# Minibinder substitutions against a Lysinibacillus phage protein

The target is a phage protein from Lysinibacillus, or possibly one domain of it.

Target sequence: MQTNTDNHVTIIEDIIKKIENYKNASDTLATALYQLAALKSPEYFKVSDFVQRLETCCLTYDEHRIINELSSYLEDFSMSLKQIEKNK

Starting minibinder: MSKELKKRKKELIDLLLDFLSKFQHKEIKKLAKKFLKFFKKNSDDKEAIDLLKKIYKLFDKKEKIVKEIKKLVKKFAKADDD

Co-folded model of the target and the binder:
């Protein structure tokens, strides 16, 4: 019952939502790692390599930019499909 | 779809798959779990342990989200196949 355009739009909207959830989880992780480092637990210095490796999983500035661009490209594609369907 | 829109769709799929391929959540989640076990065994710092539990759960959540996006990208690719 769903048009090909409606199907694409629904899937795109779901992808954009999941990308946002991923970004939010990454930002929360970065905050948690900062809070852990701020505690200066004596055991922390014994496992500094582990902490450093965990920090590599935080999104860089470039990765945030890429995520935002992907979301924008997906939205632009969805809008293009809607406009073409409207013009039929 | 027009040839232009089909080309744009393929480019989007390729960009999404490339982005998703960069994440090594499985290995880092294992490392976070080892770190949590170390602190539980060797430390009385409950605040650190609670943060490590949160960190592990966040890696697990990120891994699950990546799997969900991969599934949606597959559905996106198939949308023309009826």
């Amino acid at each position: 019952m769903q048009t090909n355009t409606d199907n694409h739009v629904t899937i795109i909207e779901d992808i954009i939502k999941k990308i946002e959830n991923y970004k939010n989880a990454s930002d929360t992780l970065a905050t948690a790692l900062y809070q852990l480092a701020a505690l200066k637990s004596p055991e922390y210095f014994k496992v500094s390599d582990f902490v450093q490796r965990l920090e590599t999983c935080c999104l860089t500035y470039d990765e945030h930019r890429i995520i935002n661009e992907l979301s924008s490209y997906l939205e632009d594609f969805s809008m293009s499909l809607k406009q073409i369907e409207k013009n039929k | 779809m027009s040839k232009e829109l089909k080309k744009r769709k393929k480019e989007l799929i390729d960009l999404l798959l490339d982005f998703l391929s960069k994440f090594q959540h499985k290995e880092i989640k294992k490392l976070a779990k080892k770190f949590l076990k170390f602190f539980k065994k060797n430390s009385d710092d409950k605040e650190a342990i609670d943060l490590l539990k949160k960190i592990y759960k966040l890696f697990d959540k990120k891994e699950k989200i990546v799997k969900e996006i991969k599934k949606l990208v597959k559905k996106f690719a198939k949308a023309d196949d009826d």

All structures and binding outcomes here are computed predictions; none was measured experimentally.

## Trial 1: R8M

R8M is predicted to make the binder looser than the starting design, which remains the working design. In binder helix 1, Arg8 rests against target Phe77 and hydrogen-bonds to target Ser80. Methionine keeps the packing but loses the hydrogen bond, which may account for the cost in this background.

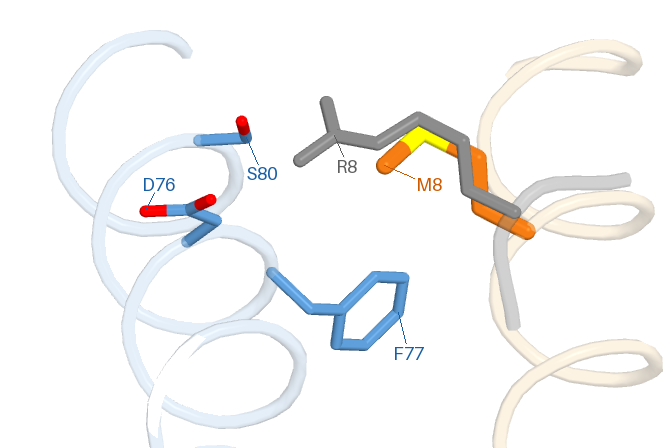
R8M near target Asp76, Phe77 and Ser80, with the old side chain gray, the new one orange and target residues blue. Throughout, dashed lines are the polar contacts of just the one model drawn; the description keeps to bonds found in a majority of the models.

## Trial 2: L58I

L58I yields a binder computed to be equivalent to the working design. Either side chain at this helix 3 position meets target Ala25, Thr28 and Leu29, so the patch seems to tolerate different branching at the same size. Leu58 stays.

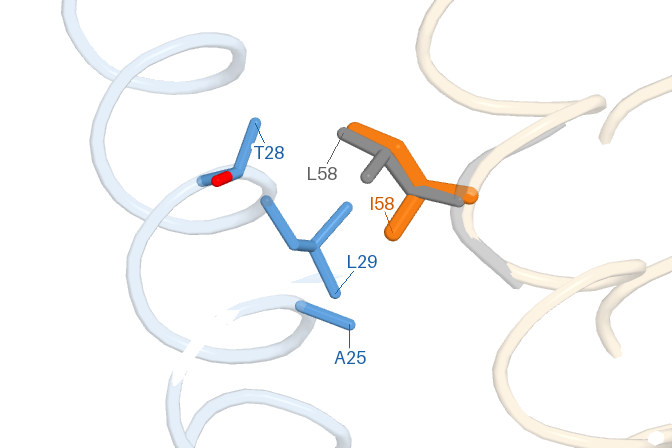
L58I beside target Ala25, Thr28 and Leu29.

## Trial 3: L51F and I69D

With L51F and I69D, both in helix 3, predicted binding suffers severely, and the complex cannot be modelled reliably. Binder Leu51 normally sits among target Ala32, Gln35, Leu36 and Leu39, and binder Ile69 against target Lys18 and Ile19. A ring could crowd the first site, and burying a carboxylate could be costly at the second, but the effects cannot be separated.

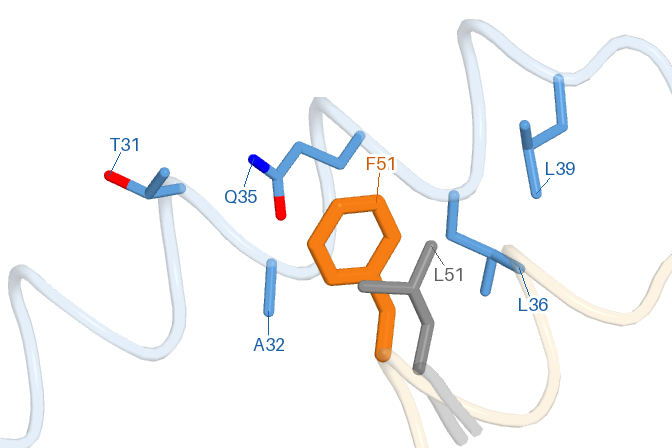
L51F, overlaid on the earlier design's pose, with target Ala32, Gln35, Leu36 and Leu39.

## Trial 4: E11K

In the E11K variant, predicted recognition of the target about equals that of the working design. Neither glutamate nor lysine at this helix 1 position touches the target consistently, which probably explains why the charge reversal matters so little. It is not adopted.

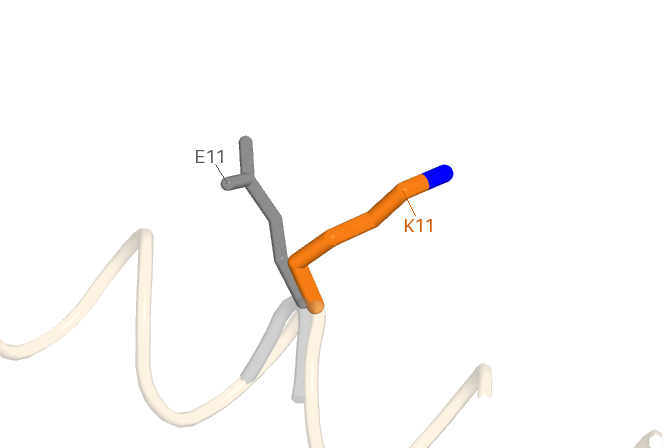
E11K, with no target residue near enough to be drawn.

## Trial 5: F59Y

F59Y is expected to leave the binder neither tighter nor looser. The helix 3 ring still lies against target Leu29, Leu54 and Cys57, and its new hydroxyl hydrogen-bonds to the Leu54 backbone. That bond may only repay the cost of taking the hydroxyl out of water. Phe59 is retained.

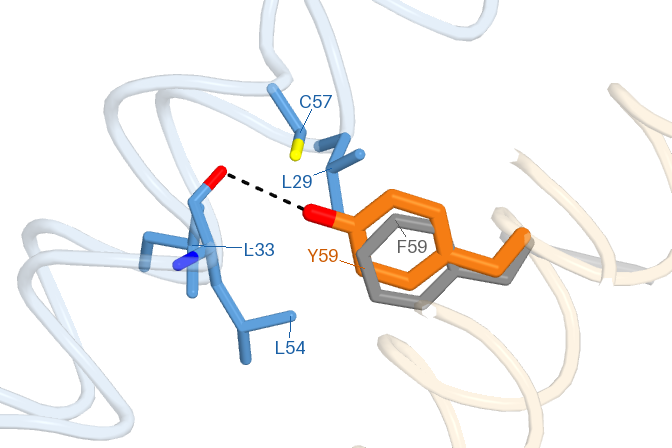
F59Y among target Leu29, Leu33, Leu54 and Cys57.

## Trial 6: L16R

L16R, applied to helix 1, yields a looser binder in the prediction. Leucine contacts target Leu74, whereas arginine shifts to target Leu70. Along the same helix, binder Arg8 and Lys9 lose their hydrogen bonds to target Ser80 and His8. A charge among these leucines plausibly disturbs how the helix sits.

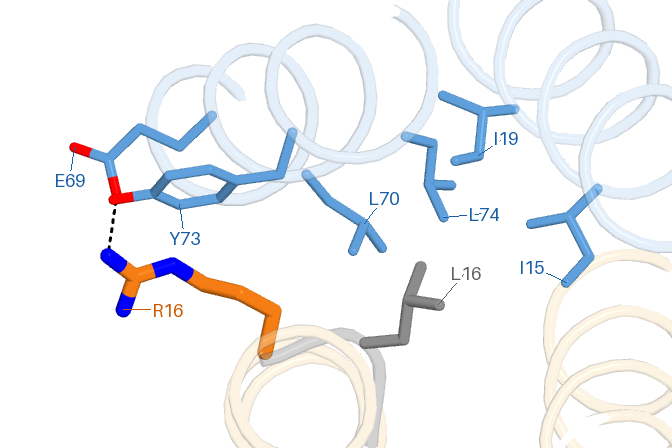
L16R with target Ile15, Ile19, Leu70, Tyr73 and Leu74.

## Trial 7: F23W

With F23W, modelled binding is essentially unaffected. Binder Phe23, in the loop after helix 1, touches target Tyr22 and Leu59. Tryptophan keeps both, hydrogen-bonds to Tyr22 and extends to target Cys57, Cys58 and Glu63. The contacts do not explain why this broader footprint brings no gain, and Phe23 stays.

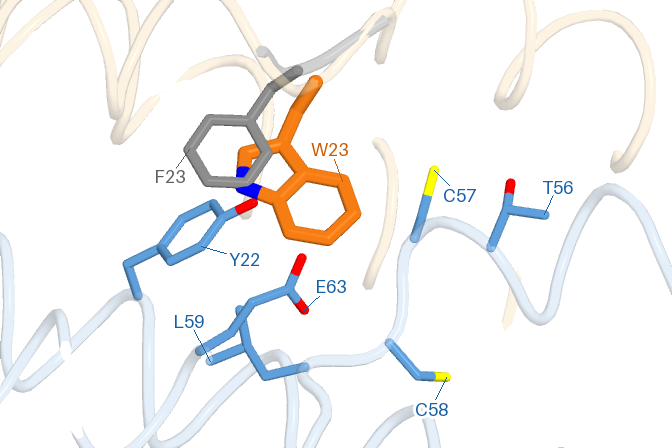
F23W near target Tyr22, Cys57, Cys58, Leu59 and Glu63.

## Trial 8: K9R

In the K9R variant, computed recognition is poorer than in the working design. Lys9 of binder helix 1 lies against target His8 and Phe77 and hydrogen-bonds to the histidine; arginine only grazes His8. Since the charge is unchanged, the site appears to depend on lysine's shape, which the broad guanidinium group does not reproduce.

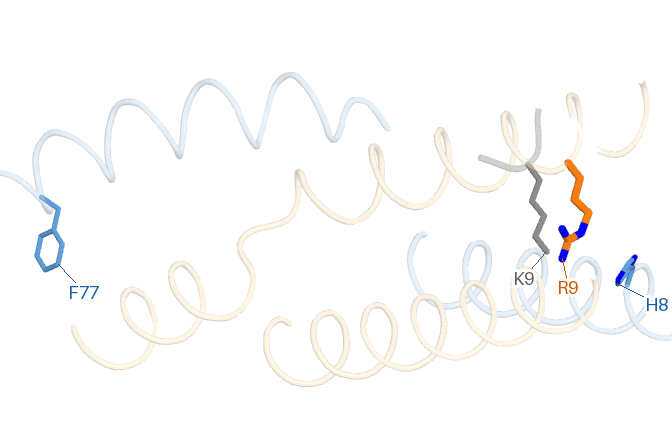
K9R beside target His8 and Phe77.

## Trial 9: E11K and L15R

E11K and L15R together are predicted to make the binder neither tighter nor looser, and neither is kept. In helix 1, position 11 still has no lasting target contact, while Arg15 keeps leucine's contact with target Leu70 and gives up target Tyr73. Arginine's hydrocarbon stem may stand in for leucine here, with its charge reaching solvent.

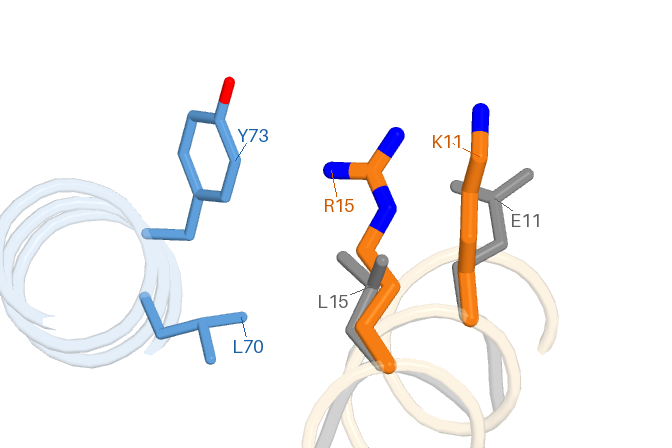
L15R and E11K, with target Leu70 and Tyr73.

## Trial 10: K61R

K61R yields a binder modelled as equivalent to the working design. Both side chains merely brush target Ala25 from helix 3, suggesting a peripheral position with little to gain or lose from a conservative substitution. Lys61 remains.

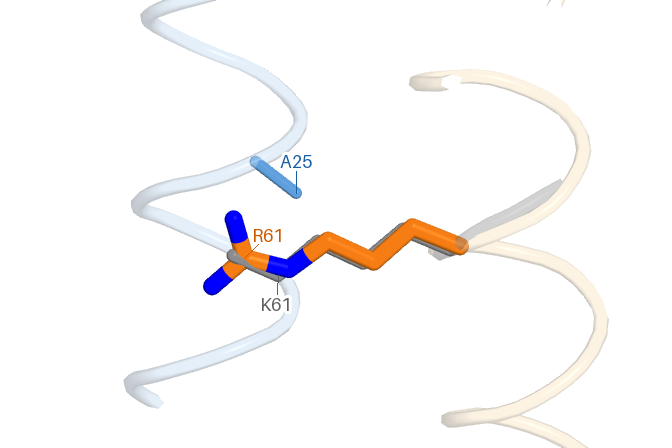
K61R near target Ala25.

## Trial 11: R8F and L12W

With R8F and L12W in helix 1, predicted binding suffers. Phe8 still meets target Phe77 but cannot hydrogen-bond to target Ser80. Trp12 adds target Leu70 to leucine's contacts with Tyr73, Leu74 and Phe77, while binder Lys9 comes away from Phe77. Either the missing bond or crowding by the larger rings could be responsible.

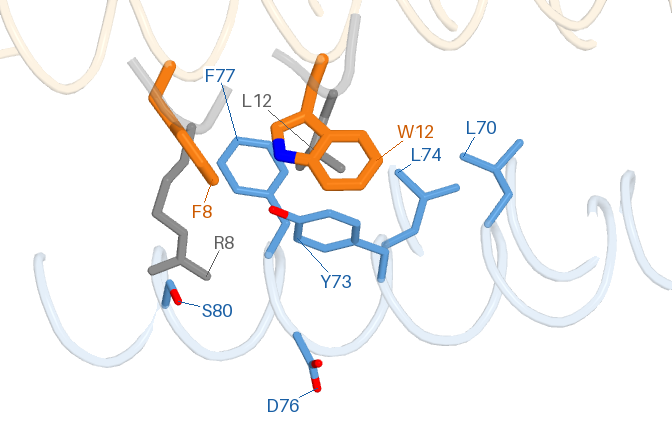
L12W and R8F with target Leu70, Tyr73, Leu74, Phe77 and Ser80.

## Trial 12: F76H

In the F76H variant, predicted recognition is far poorer than in the working design. Phe76, late in binder helix 3, nestles among target His8, Ile11, Ile12 and Phe77. Histidine loses the Phe77 contact and hydrogen-bonds to His8, while binder Lys9 loses its own bond to that residue. This largely hydrophobic pocket seems poorly served by a smaller, polar ring, even one that makes a hydrogen bond.

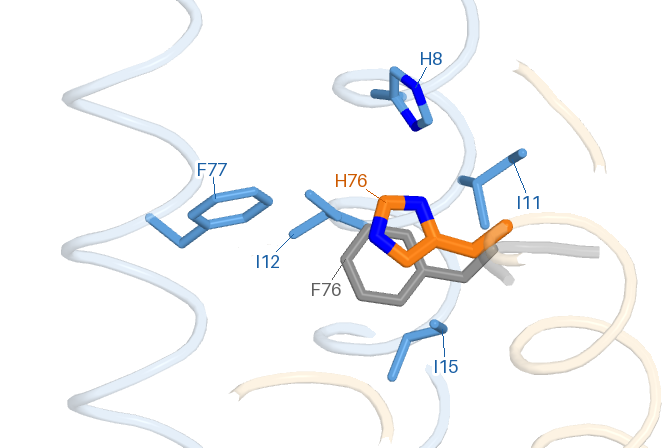
F76H among target His8, Ile11, Ile12, Ile15 and Phe77.

## Trial 13: E47F and A79Q

E47F with A79Q is expected to leave binding about as tight as before, and the pair is set aside. Phe47 in helix 3 touches target Leu39 as glutamate does, though binder Leu51 loses that contact. In the C-terminal loop, Gln79 reaches beyond alanine's contact with target His8 to Asn7 and Ile11. The changes may offset each other or may each matter little.

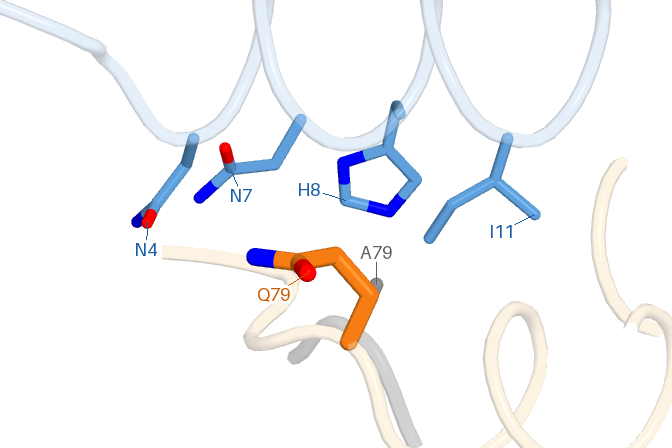
A79Q near target Asn4, Asn7, His8 and Ile11.

## Trial 14: D45T and F76R

D45T and F76R yield a far looser predicted binder, with no dependable bound arrangement. Binder Asp45, in a loop, only skims target Leu39 and Ser41, whereas F76R introduces a charge where phenylalanine meets target Ile11, Ile12 and Phe77. Given the F76H result, arginine is the likelier cause, although this trial does not isolate it.

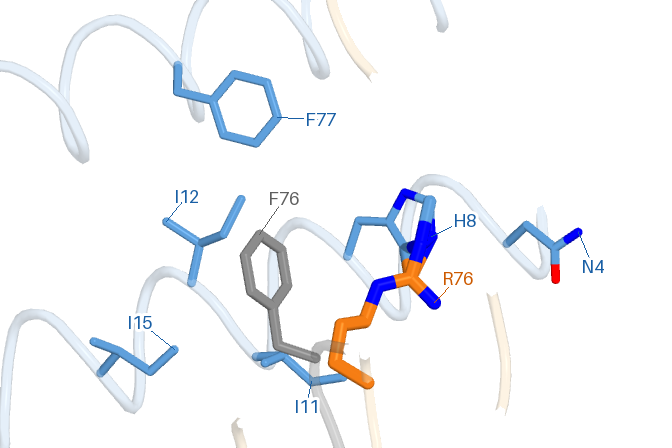
F76R with target His8, Ile11, Ile12, Ile15 and Phe77.

## Trial 15: K62M

With K62M, predicted binding improves, and the variant becomes the working design. Lys62 in binder helix 3 lies along target Tyr22, Ala25 and Ser26, hydrogen-bonding to Ser26 and the backbone of target Cys57. Methionine gives up those bonds, keeps the packing and adds target Leu29. A likely reading is that lysine's bonds do not fully pay for partly burying its charge, so an uncharged chain of similar length fits better.

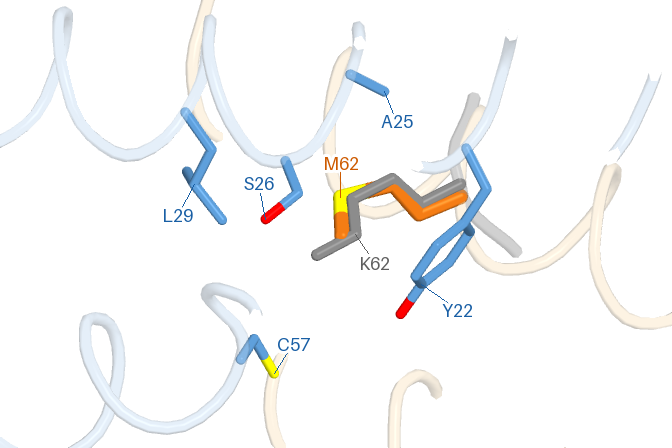
K62M among target Tyr22, Ala25, Ser26, Leu29 and Cys57.

## Trial 16: F35M and A79L

In the variant adding F35M and A79L, computed recognition is improved over the working design, and both are carried forward with K62M. Met35 in helix 2 meets the same target residues as phenylalanine: Val47, Phe50, Val51 and Leu54. Nearby, binder Phe38 gains target Lys46. In the C-terminal loop, Leu79 extends from target His8 to Asn7 and Ile11.

Gln79 reaches those same residues in trial 13 without a net gain, so any benefit there may depend on leucine being nonpolar. Flexible methionine could also settle better against its hydrophobic patch. Neither substitution can be credited alone.

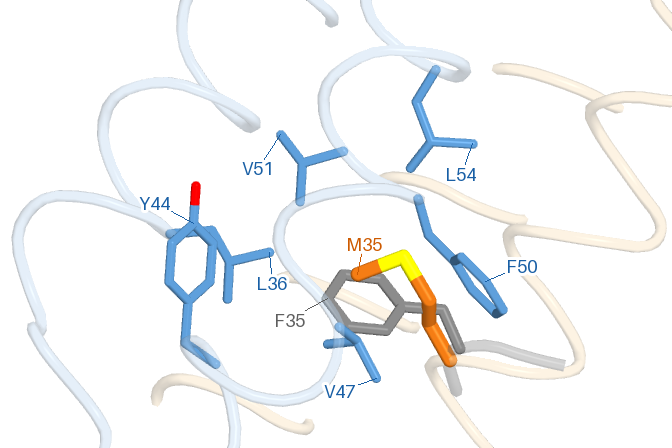
F35M with target Val47, Phe50, Val51 and Leu54.

## Trial 17: R8M and E11K

R8M and E11K are predicted to make the updated working design neither tighter nor looser, and are not adopted. In helix 1, Met8 stays on target Phe77 without the bond to target Ser80, and Lys11 again has no steady partner on the target. Binder Met1 picks up target Leu81, perhaps compensating.

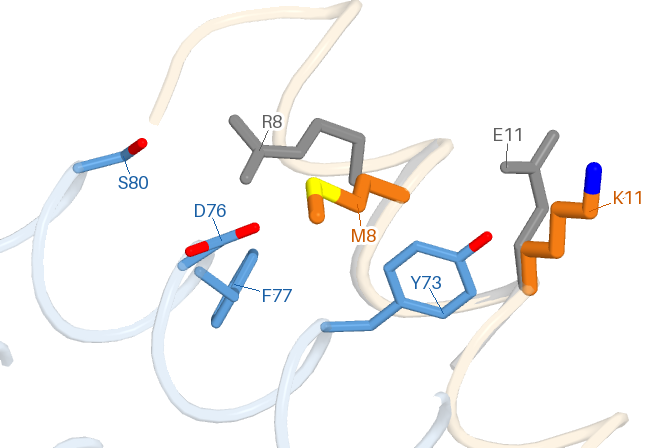
R8M and E11K, with target Tyr73, Asp76, Phe77 and Ser80.

## Trial 18: L58P and F76P

L58P and F76P, applied together, yield a much looser binder in the prediction, one that cannot be placed convincingly on the target. Proline lacks the backbone amide hydrogen that a helix uses, so either could distort helix 3. The pair also removes leucine from target Ala25, Thr28 and Leu29, and phenylalanine from the pocket around target Ile11 and Ile12. Both effects may contribute.

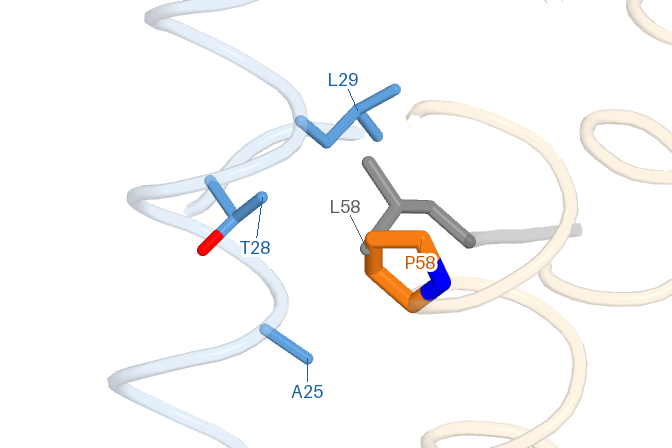
L58P beside target Ala25, Thr28 and Leu29.

## Trial 19: R8M

With R8M alone on the current working design, modelled binding is about unchanged, and Arg8 stays. Methionine again forfeits the bond to target Ser80, but now spreads over target Tyr73, Asp76 and Phe77. Binder Met1 and Phe39 also gain target Leu81 and Val47, respectively. This packing may cushion the loss, and the contrast with trial 1 suggests that arginine's value depends on the surrounding design.

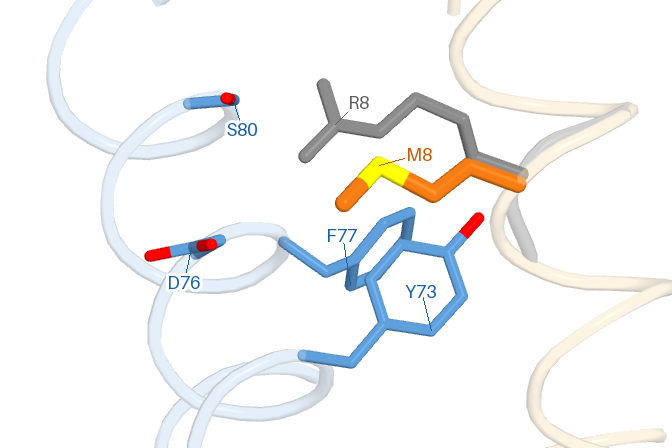
R8M near target Tyr73, Asp76, Phe77 and Ser80.

## The design with F35M, K62M and A79L

The best design carries F35M, K62M and A79L. It is predicted to bind better than the starting design, and its interface is modelled with confidence.

Final sequence: MSKELKKRKKELIDLLLDFLSKFQHKEIKKLAKKMLKFFKKNSDDKEAIDLLKKIYKLFDKMEKIVKEIKKLVKKFAKLDDD

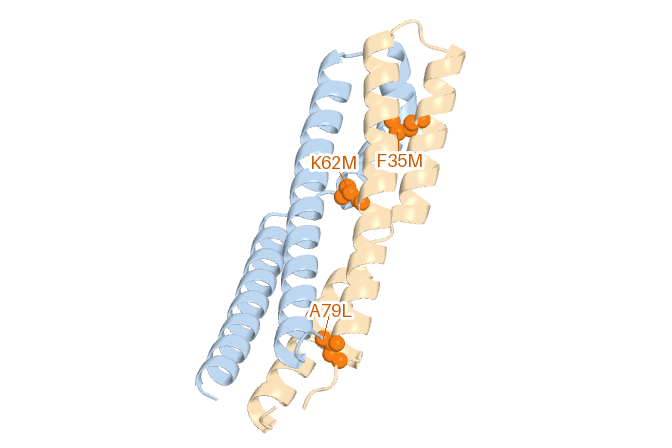
The whole final complex, with the target pale blue, the binder pale orange and the side chains of Met35, Met62 and Leu79 as orange spheres.

## What the target wants from a binder

The predictions favor a broad, mostly nonpolar interface built from all three binder helices. The clearest requirement is at binder position 76, where phenylalanine fills the pocket formed by target His8, Ile11, Ile12 and Phe77. Every variant that replaces it fares far worse, including histidine alone. The clearest gain is at binder position 62, where methionine is preferred to lysine against target Tyr22, Ala25, Ser26 and Leu29. Binder Met35 and Leu79 are favored as a pair. Binder Leu51 and Ile69 are safest left aliphatic, although the evidence against changing them also comes from a pair.

On helix 1, the predictions favor lysine at position 9, facing target His8, and a nonpolar residue such as leucine at 16, facing target Leu74. Arg8 and Leu12 do better than the aromatic pair tried in their place, though methionine can replace Arg8 in the final background. Binder positions 11, 15, 23, 47, 58, 59 and 61 each accept a substitution without a clear change in predicted binding.

The changes to avoid are charged or polar groups in hydrophobic sites, prolines in the contacting part of helix 3, and probably added bulk around target Phe77 from positions 8 and 12. Extra hydrogen bonds are a poor guide: F59Y and F23W add them without predicted benefit, while K62M removes them and improves predicted binding. The models appear to reward side chains that match the size and polarity of the surface they cover.